Mutational analysis of a minibinder designed against bacterial ribonuclease H

The target was a bacterial ribonuclease H, an enzyme that cleaves the RNA strand of RNA-DNA hybrids. The binding site combined an exposed loop with neighbouring helical residues and a small part of one strand.

Target sequence: MKSASDRKRREEQDETTAGAIHVYTDGASSGNPGPSGIGVYIHYKGKEKEISRHIGIATNNVAELEAIRSGLLALKSNDKPVRVYTDSTYANGVLTLGWKTRKNRELVKRIKEIMGRFGNLTVIQVKGHAGDAGNERANRLATTAAAAHRDKAEAPGFK

Starting sequence of the 64-residue binder: GLSPRLRRAALEARQILLEEGDPRFTNEEIVAGVIAYLKNQFTVTPEDVRLAAELLRAELRRVR

Modelled complex:
Amino acid sequence: MKSASDRKRREEQDETTAGAIHVYTDGASSGNPGPSGIGVYIHYKGKEKEISRHIGIATNNVAELEAIRSGLLALKSNDKPVRVYTDSTYANGVLTLGWKTRKNRELVKRIKEIMGRFGNLTVIQVKGHAGDAGNERANRLATTAAAAHRDKAEAPGFK
Amino acid sequence: GLSPRLRRAALEARQILLEEGDPRFTNEEIVAGVIAYLKNQFTVTPEDVRLAAELLRAELRRVR
Repeated sequence: MKSASDRKRREEQDETTAGAIHVYTDGASSGNPGPSGIGVYIHYKGKEKEISRHIGIATNNVAELEAIRSGLLALKSNDKPVRVYTDSTYANGVLTLGWKTRKNRELVKRIKEIMGRFGNLTVIQVKGHAGDAGNERANRLATTAAAAHRDKAEAPGFK
Repeated sequence: GLSPRLRRAALEARQILLEEGDPRFTNEEIVAGVIAYLKNQFTVTPEDVRLAAELLRAELRRVR
């Protein structure tokens, strides 16, 4: 592995971090498909917001996509830099790399439309369990929501 | 050859495209998709791209 890629990524993150909204996302599923949850942790200039929501029976990939969708929809404005973090190669591929997906085509289309409303949005793929506090926060929110057994106030809406 | 990290990343992306991608993808479309992923996640040279494409083509022939 070339160390130049790690240095370049660190430099880019440093340059954009001060003014960006950071949206950490994670999906969790017990089985594929199985009971699923999403976690979102949003940080902007010291302000924080969390989302932890059970989403019913879903695949891992649906949970990862829904976490991104929910994180973006929670933002009040489109004019600030946004950095969305996911550990999903699938989500990064279908949302940013032109990968055509077998399933979830409507969900992917809707997320791309939402992404297009932002003037400065970047999806950053991170390694899962790499110790990043924001990613770990989103993971706990997702796994807690998946384990909630659908008894939260937000009933599953997916059919 | 390819570094172990690039090789692992290429094979992982390939597997996702085989499992979740459009079933009508040609082998070359899968190769192109994996190369896009490597360029997105890593600094790669033209030689890295050539070696990854050769690896992926060989691997895709075995799953026919």

The target loop ran from Leu97 to Lys103 and included Trp99. Nearby were the helical residues Asn61, Thr89, Tyr90, Asn92, Thr96 and Arg105, and the strand residue Gln125. The binder faced this surface with its first two helices and the loop between them.

All structures and outcomes described here are model predictions, and none was tested by experiment. Every mutation was made in the binder, and each variant was compared with the parent sequence, meaning the best design at that point.

Variant 1. Tyrosine 37 was mutated to leucine, and aspartate 48 to lysine. Tyr37, in helix 2, had rested against target Thr89, Leu97 and Trp99 and hydrogen bonded to Gln125, whereas Asp48, in helix 3, had no lasting contact. The variant scored below the parent sequence. Leu37 kept the packing but could not form the hydrogen bond, and Lys48 did not engage the target. The lost bond was a plausible cause, although the charge reversal was not tested separately.

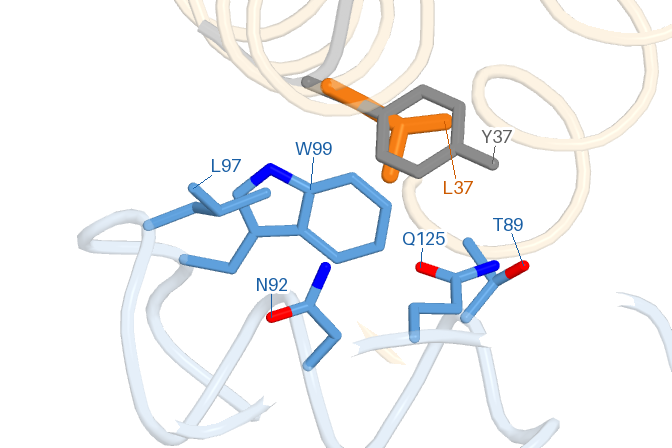
Tyrosine 37 to leucine near target Thr89, Leu97, Trp99 and Gln125, with the old side chain gray, the new one orange and target residues blue. Here and below, any dashes link polar atoms that lie close in one sampled model; the text follows the consensus of the predictions, so the two can differ.

Variant 2. Glycine 33 in helix 2, whose backbone hydrogen bonded to target Trp99, was changed to asparagine. This variant ranked far lower. Asn33 retained the bond and added side-chain contact with Trp99, while the backbone of binder Glu20 gained a bond to target Thr101. These contacts did not explain the decline.

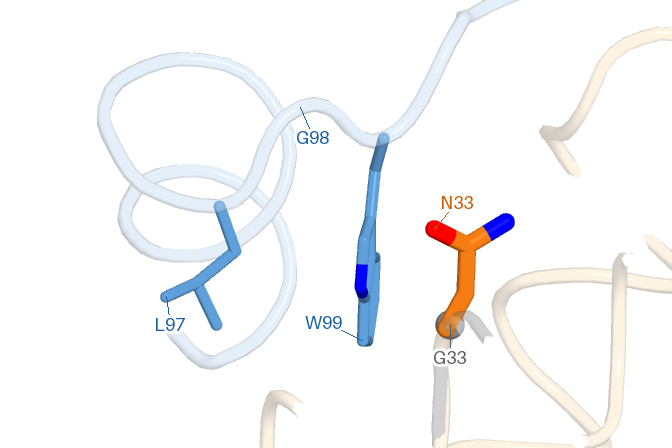
Glycine 33 to asparagine beside target Leu97, Gly98 and Trp99.

Variant 3. Glycine 33 to asparagine was next combined with asparagine 40 to glutamine. Asn40, further along helix 2, had hydrogen bonded to target Asn92 and touched Leu97. The double mutant was superior by the score and became the parent sequence. Asn33 and Glu20 made the same contacts as in variant 2, while Gln40 kept those of Asn40 and added a hydrogen bond to target Thr96. Since variants 2 and 3 differed only at position 40, the gain pointed to glutamine, whose extra methylene group probably let its amide reach both polar partners.

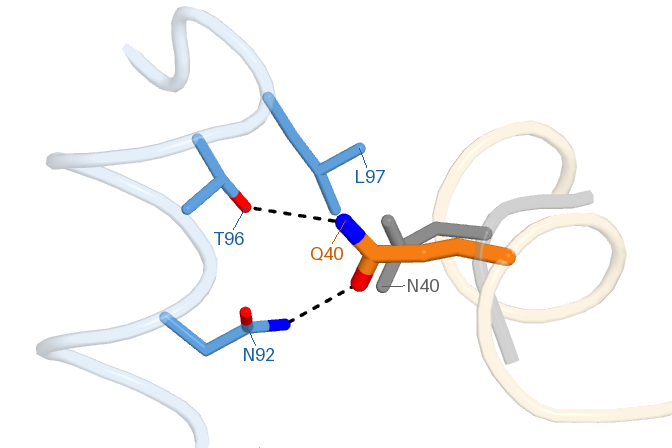
Asparagine 40 to glutamine with target Asn92, Thr96 and Leu97.

Variant 4. Glutamine 41 in helix 2, which only grazed target Asn92 and Gln125, was mutated to histidine. The mutation was predicted to be very harmful, and the binder could no longer be placed reliably on the target. A rigid ring may have fitted less easily than a flexible amide, but such slight original contacts hardly accounted for so large an effect.

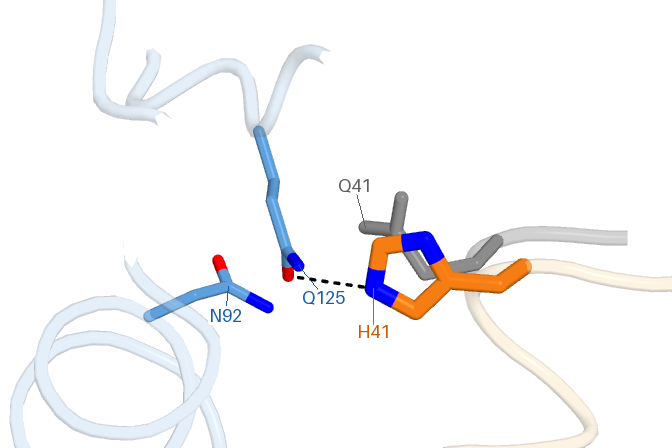
Glutamine 41 to histidine near target Asn92 and Gln125.

Variant 5. Two mutations were made in the binder loop, glycine 21 to alanine and proline 23 to phenylalanine. Gly21 had brushed target Lys100, Thr101 and Arg102, and Pro23 had lain against Arg102. The pair ranked lower than the parent sequence. Ala21 made no persistent contact, and Phe23 settled against target Tyr90, Val94, Trp99, Lys100 and Thr101.

Other contacts shifted as well. Binder Ala13 and Ile16 left target Trp99, Ile16 also left Tyr90, and binder Arg24 approached the similarly charged Arg102. The large ring seemed to have displaced helix 1, a cost that new hydrogen bonds from binder Glu20 and Asp22 apparently did not repay.

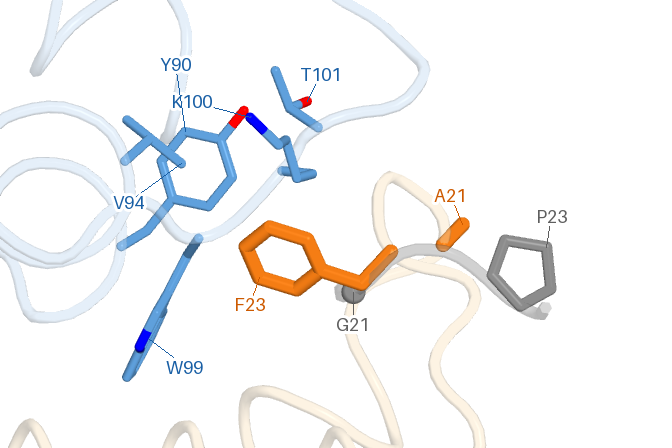
Proline 23 to phenylalanine and glycine 21 to alanine near target Tyr90, Val94 and Trp99, with the old binder laid onto the new pose.

Variant 6. Glycine 21 to alanine was then examined alone, at the same light contact with the target loop. It too scored below the parent sequence. Ala21 still skimmed target Lys100, Thr101 and Arg102, and binder Glu20 gained a hydrogen bond to Asn61, but binder Asp22 no longer packed against Lys100. Glycine adopts backbone angles that are unfavorable for other residues, and this turn may have relied on that freedom.

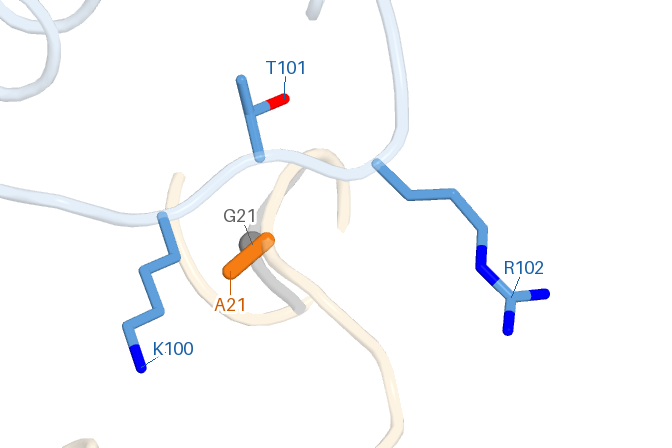
Glycine 21 to alanine beside target Lys100, Thr101 and Arg102.

Variant 7. Proline 23, the loop residue resting on target Arg102, was mutated to alanine. The result was inferior by the score. Ala23 scarcely reached Arg102, although binder Tyr37 gained a hydrogen bond to target Thr89. Removing the proline ring probably cost both contact surface and loop rigidity.

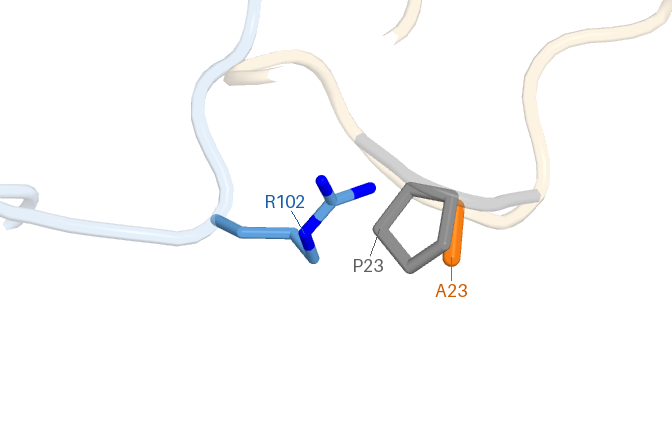
Proline 23 to alanine next to target Arg102.

Variant 8. The same proline 23 was changed to glutamate, placing a negative charge by target Arg102. This variant scored far below the parent sequence. Glu23 lay against the arginine without forming a salt bridge, and binder Asp22 lost its packing on target Lys100. The shape that proline gave the loop appeared to matter more than a complementary charge.

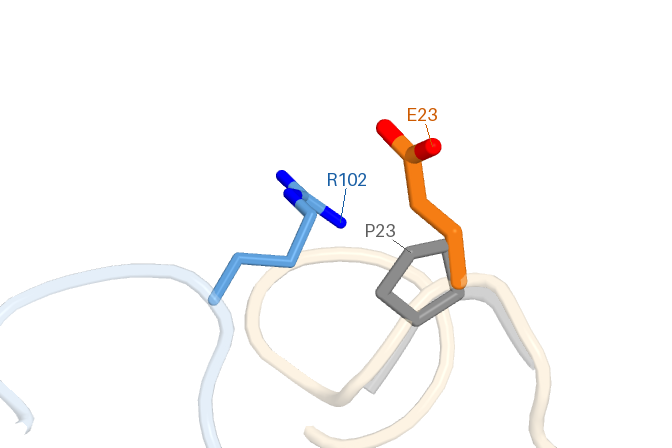
Proline 23 to glutamate next to target Arg102.

Variant 9. Glutamate 20, at the end of helix 1, was mutated to isoleucine. It had packed against target Tyr90 and used its backbone to hydrogen bond with Thr101 and the backbone of Arg102. The variant ranked much lower. Ile20 kept the Tyr90 and Arg102 contacts but lost the Thr101 bond, and binder Asp22 lost both its backbone bond and its packing with target Lys100. A side chain branched close to the backbone may have disturbed the pairing of the two loops.

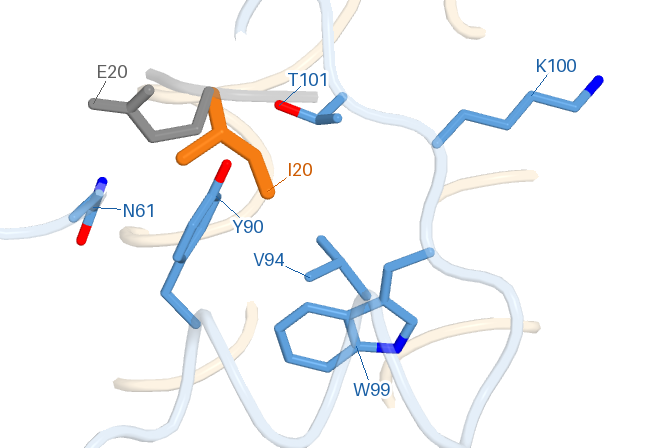
Glutamate 20 to isoleucine among target Asn61, Tyr90, Lys100 and Thr101.

Variant 10. Tyrosine 37 was mutated to lysine, replacing the ring that lay on target Thr89, Leu97 and Trp99 and the hydroxyl that bonded to Gln125. The change was predicted to be severely harmful, and no dependable model of the complex emerged. A flexible, charged side chain was presumably a poor cover for this largely nonpolar patch.

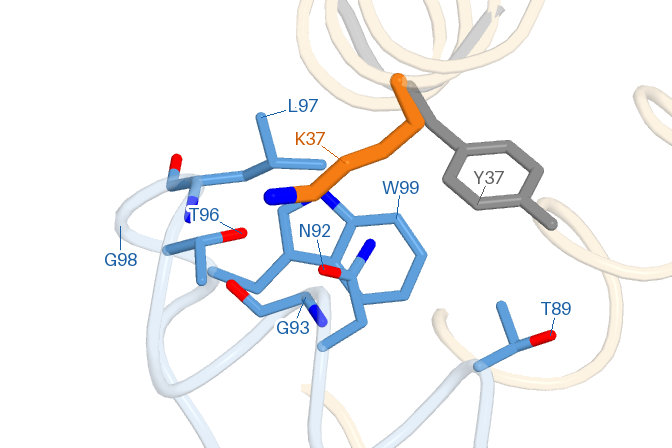
Tyrosine 37 to lysine near target Thr89, Leu97 and Trp99, with the variant laid onto the earlier design's pose.

Variant 11. Glutamate 20 to aspartate shortened the side chain that touched target Tyr90, at the position whose backbone bonded to Thr101 and Arg102. By the score, this variant was greatly inferior. Asp20 retained the Tyr90 and Thr101 contacts and hydrogen bonded to target Asn61, but the backbone bond with Arg102 disappeared. Together with variant 9, this suggested that charge alone was insufficient and that the length and shape of glutamate helped align the backbone.

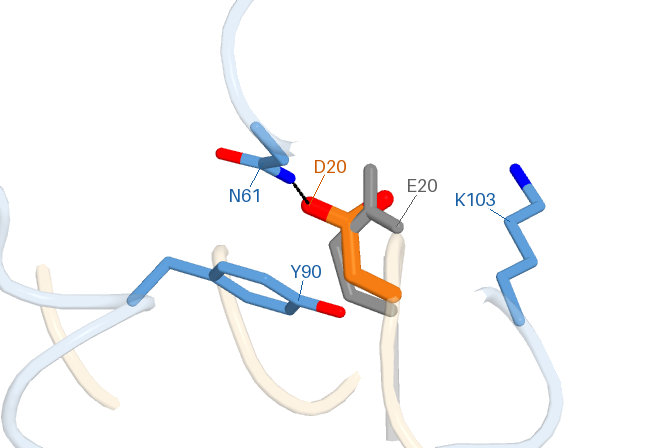
Glutamate 20 to aspartate with target Asn61, Tyr90 and Lys103.

Variant 12. Tyrosine 37 was changed to glutamate, putting an acid where the ring had met target Thr89, Leu97 and Trp99. The variant fell far below the parent sequence in the ranking, and its position on the target was uncertain. With both charges now disfavored, the likely problem was the exchange of a broad hydrophobic surface for a group that prefers water.

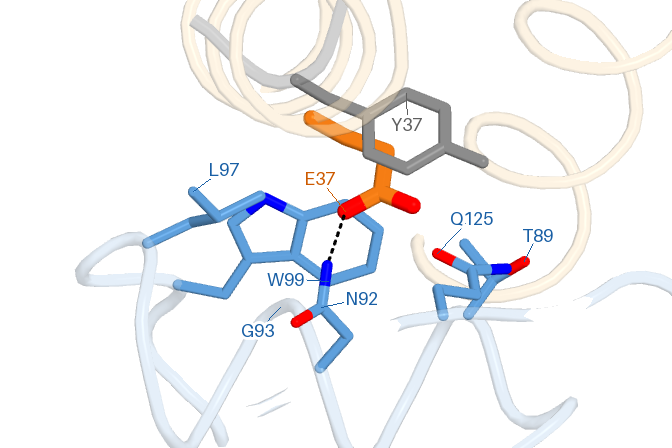
Tyrosine 37 to glutamate near target Thr89, Leu97, Trp99 and Gln125.

Variant 13. Alanine 13 to lysine was paired with tyrosine 37 to alanine. Both original residues had touched target Trp99, Ala13 from helix 1 and Tyr37 from helix 2. The combination scored far lower and gave no trustworthy binding arrangement. Lysine could have crowded the tryptophan while alanine left a gap beside it, but the two effects could not be separated.

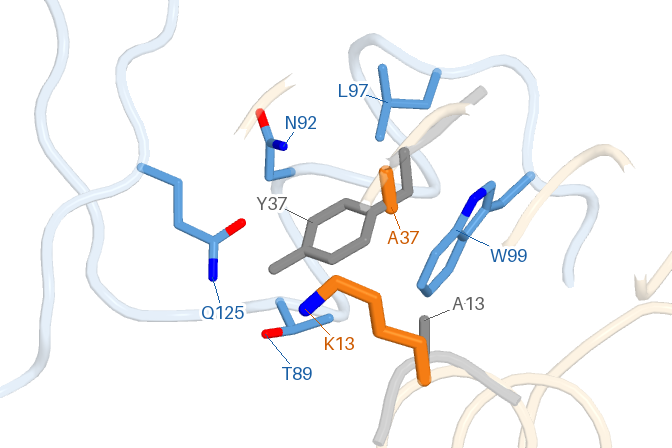
Tyrosine 37 to alanine and alanine 13 to lysine near target Thr89, Leu97 and Trp99.

Variant 14. Phenylalanine 25 was mutated to lysine, and tyrosine 37 to asparagine. Phe25, in the binder loop, had lain against target Lys100, and Tyr37 had covered the patch around Leu97 and Trp99. This variant was markedly inferior, and again the complex could not be modelled with confidence. Two aromatic surfaces had been removed and a positive charge introduced near Lys100, so either mutation might have been responsible.

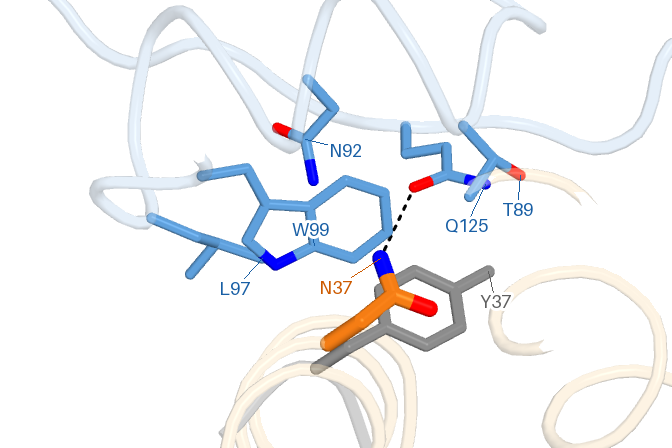
Tyrosine 37 to asparagine near target Thr89, Leu97, Trp99 and Gln125.

Variant 15. Asparagine 33, which contacted target Trp99 through both side chain and backbone, was returned to glycine. The reversion was predicted to be harmless, ranking about level with the parent sequence, which was kept. Gly33 preserved the backbone hydrogen bond and gave up only the packing. Asn33 therefore seemed to contribute little, supporting Gln40 as the source of the gain in variant 3. Why asparagine had been so costly in variant 2 remained unclear.

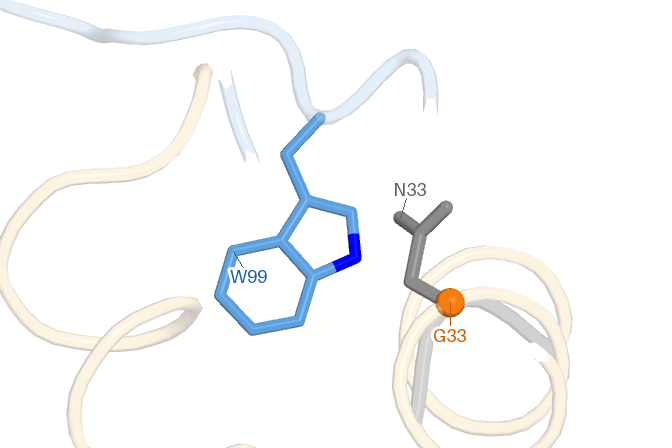
Asparagine 33 to glycine beside target Trp99.

Variant 16. Aspartate 22 was mutated to glutamate, and glutamine 40 to arginine. Asp22, in the loop, had packed against target Lys100, paired with its backbone and formed a salt bridge with Arg105. Gln40 had bonded to target Asn92 and Thr96 and touched Leu97. The variant ranked far lower. Glu22 kept the backbone bond and salt bridge but not the packing. Arg40 still touched Leu97 and bonded to both the side chain and backbone of Thr96, but lost Asn92, and binder Asn33 lost its bond to Trp99. Either longer side chain may have strained the fit.

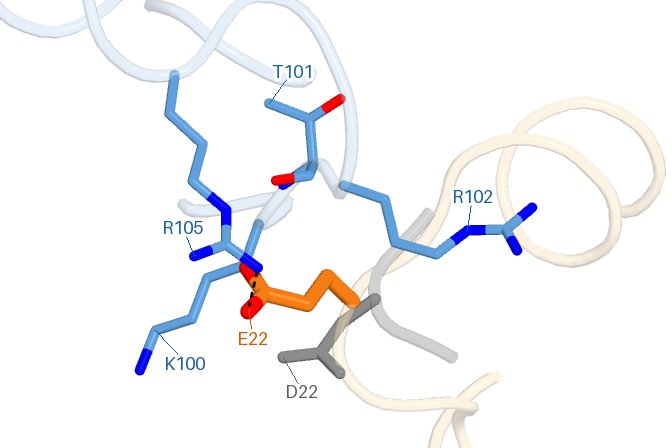
Aspartate 22 to glutamate with target Lys100, Arg102 and Arg105.

Variant 17. Proline 23 to valine exchanged the ring lying on target Arg102 for a branched side chain of similar size. The mutation was predicted to be highly harmful. Val23 made no stable contact, binder Glu20 lost its backbone bonds to target Thr101 and Arg102, and binder Asp22 no longer packed on Lys100. As with the other substitutions here, the likeliest explanation was that proline held the loop in a suitable conformation.

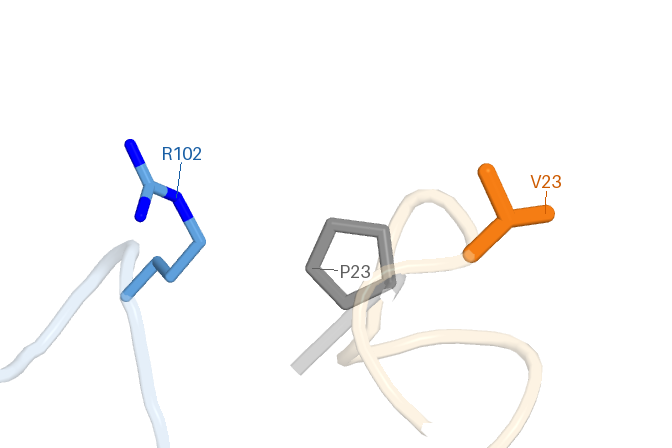
Proline 23 to valine next to target Arg102.

Variant 18. Phenylalanine 25, whose ring rested on target Lys100, was mutated to tyrosine. The variant scored above the parent sequence and replaced it. Tyr25 preserved the packing and added a hydrogen bond to the backbone of Lys100, while binder Tyr37 gained one to target Thr89. The new hydroxyl probably supplied a polar partner for the target loop without sacrificing any aromatic surface.

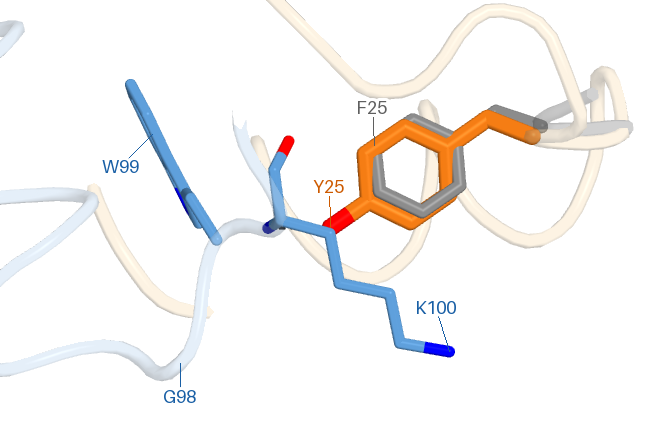
Phenylalanine 25 to tyrosine with target Gly98, Trp99 and Lys100.

Variant 19. Leucine 17 was changed to isoleucine, and asparagine 33 to leucine. Both had lain against target Trp99, from helices 1 and 2 respectively, and the Asn33 backbone had also bonded to it. The score was essentially unchanged, so the parent sequence was retained. Both new side chains packed on Trp99, but the backbone bond at position 33 was lost, as was the bond from binder Tyr37 to target Thr89. Hydrophobic contact may have offset these losses, or the two bonds may have mattered little.

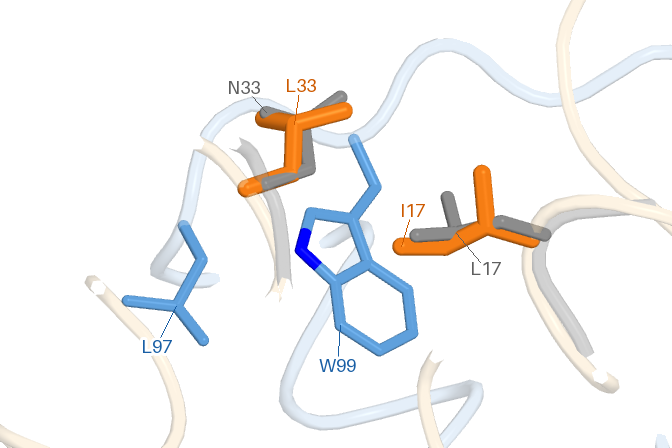
Asparagine 33 to leucine and leucine 17 to isoleucine near target Leu97 and Trp99.

The best design was variant 18, which carried phenylalanine 25 to tyrosine, glycine 33 to asparagine and asparagine 40 to glutamine. It ranked far higher than the starting design, and its interface was predicted with confidence.

Final sequence: GLSPRLRRAALEARQILLEEGDPRYTNEEIVANVIAYLKQQFTVTPEDVRLAAELLRAELRRVR

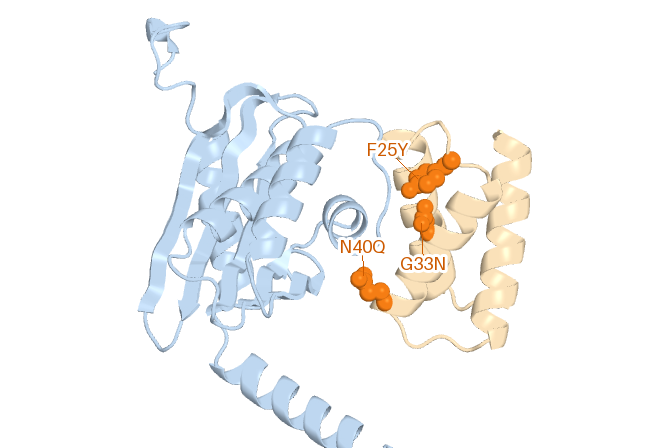
The final complex, with the target pale blue, the binder pale orange and the side chains that differ from the start shown as orange spheres.

Taken together, the predictions favored a binder that surrounded target Trp99 with the nonpolar side chains of Ala13, Ile16 and Leu17 and the ring of Tyr37. Tyrosine suited position 37 because it could cover target Thr89, Leu97 and Trp99 while bonding to Gln125, and every variant lacking it ranked lower, especially those with a charged or small residue there. Once Gln40 was present, position 33 was more permissive, accepting glycine, asparagine or, alongside Ile17, leucine.

The predictions also favored a closely matched binder loop along target Lys100 to Arg102. This meant glutamate at position 20, glycine at 21 and proline at 23, with Asp22 pairing with the Lys100 backbone and forming a salt bridge to Arg105. Both improvements came from modest extensions that kept existing contacts and added a hydrogen bond: Gln40 reaching target Thr96, and Tyr25 reaching the Lys100 backbone. The changes to avoid, by these predictions, were charge on the hydrophobic patch, histidine in place of Gln41, and substitutions that reshaped the binder loop, even when they offered new contacts.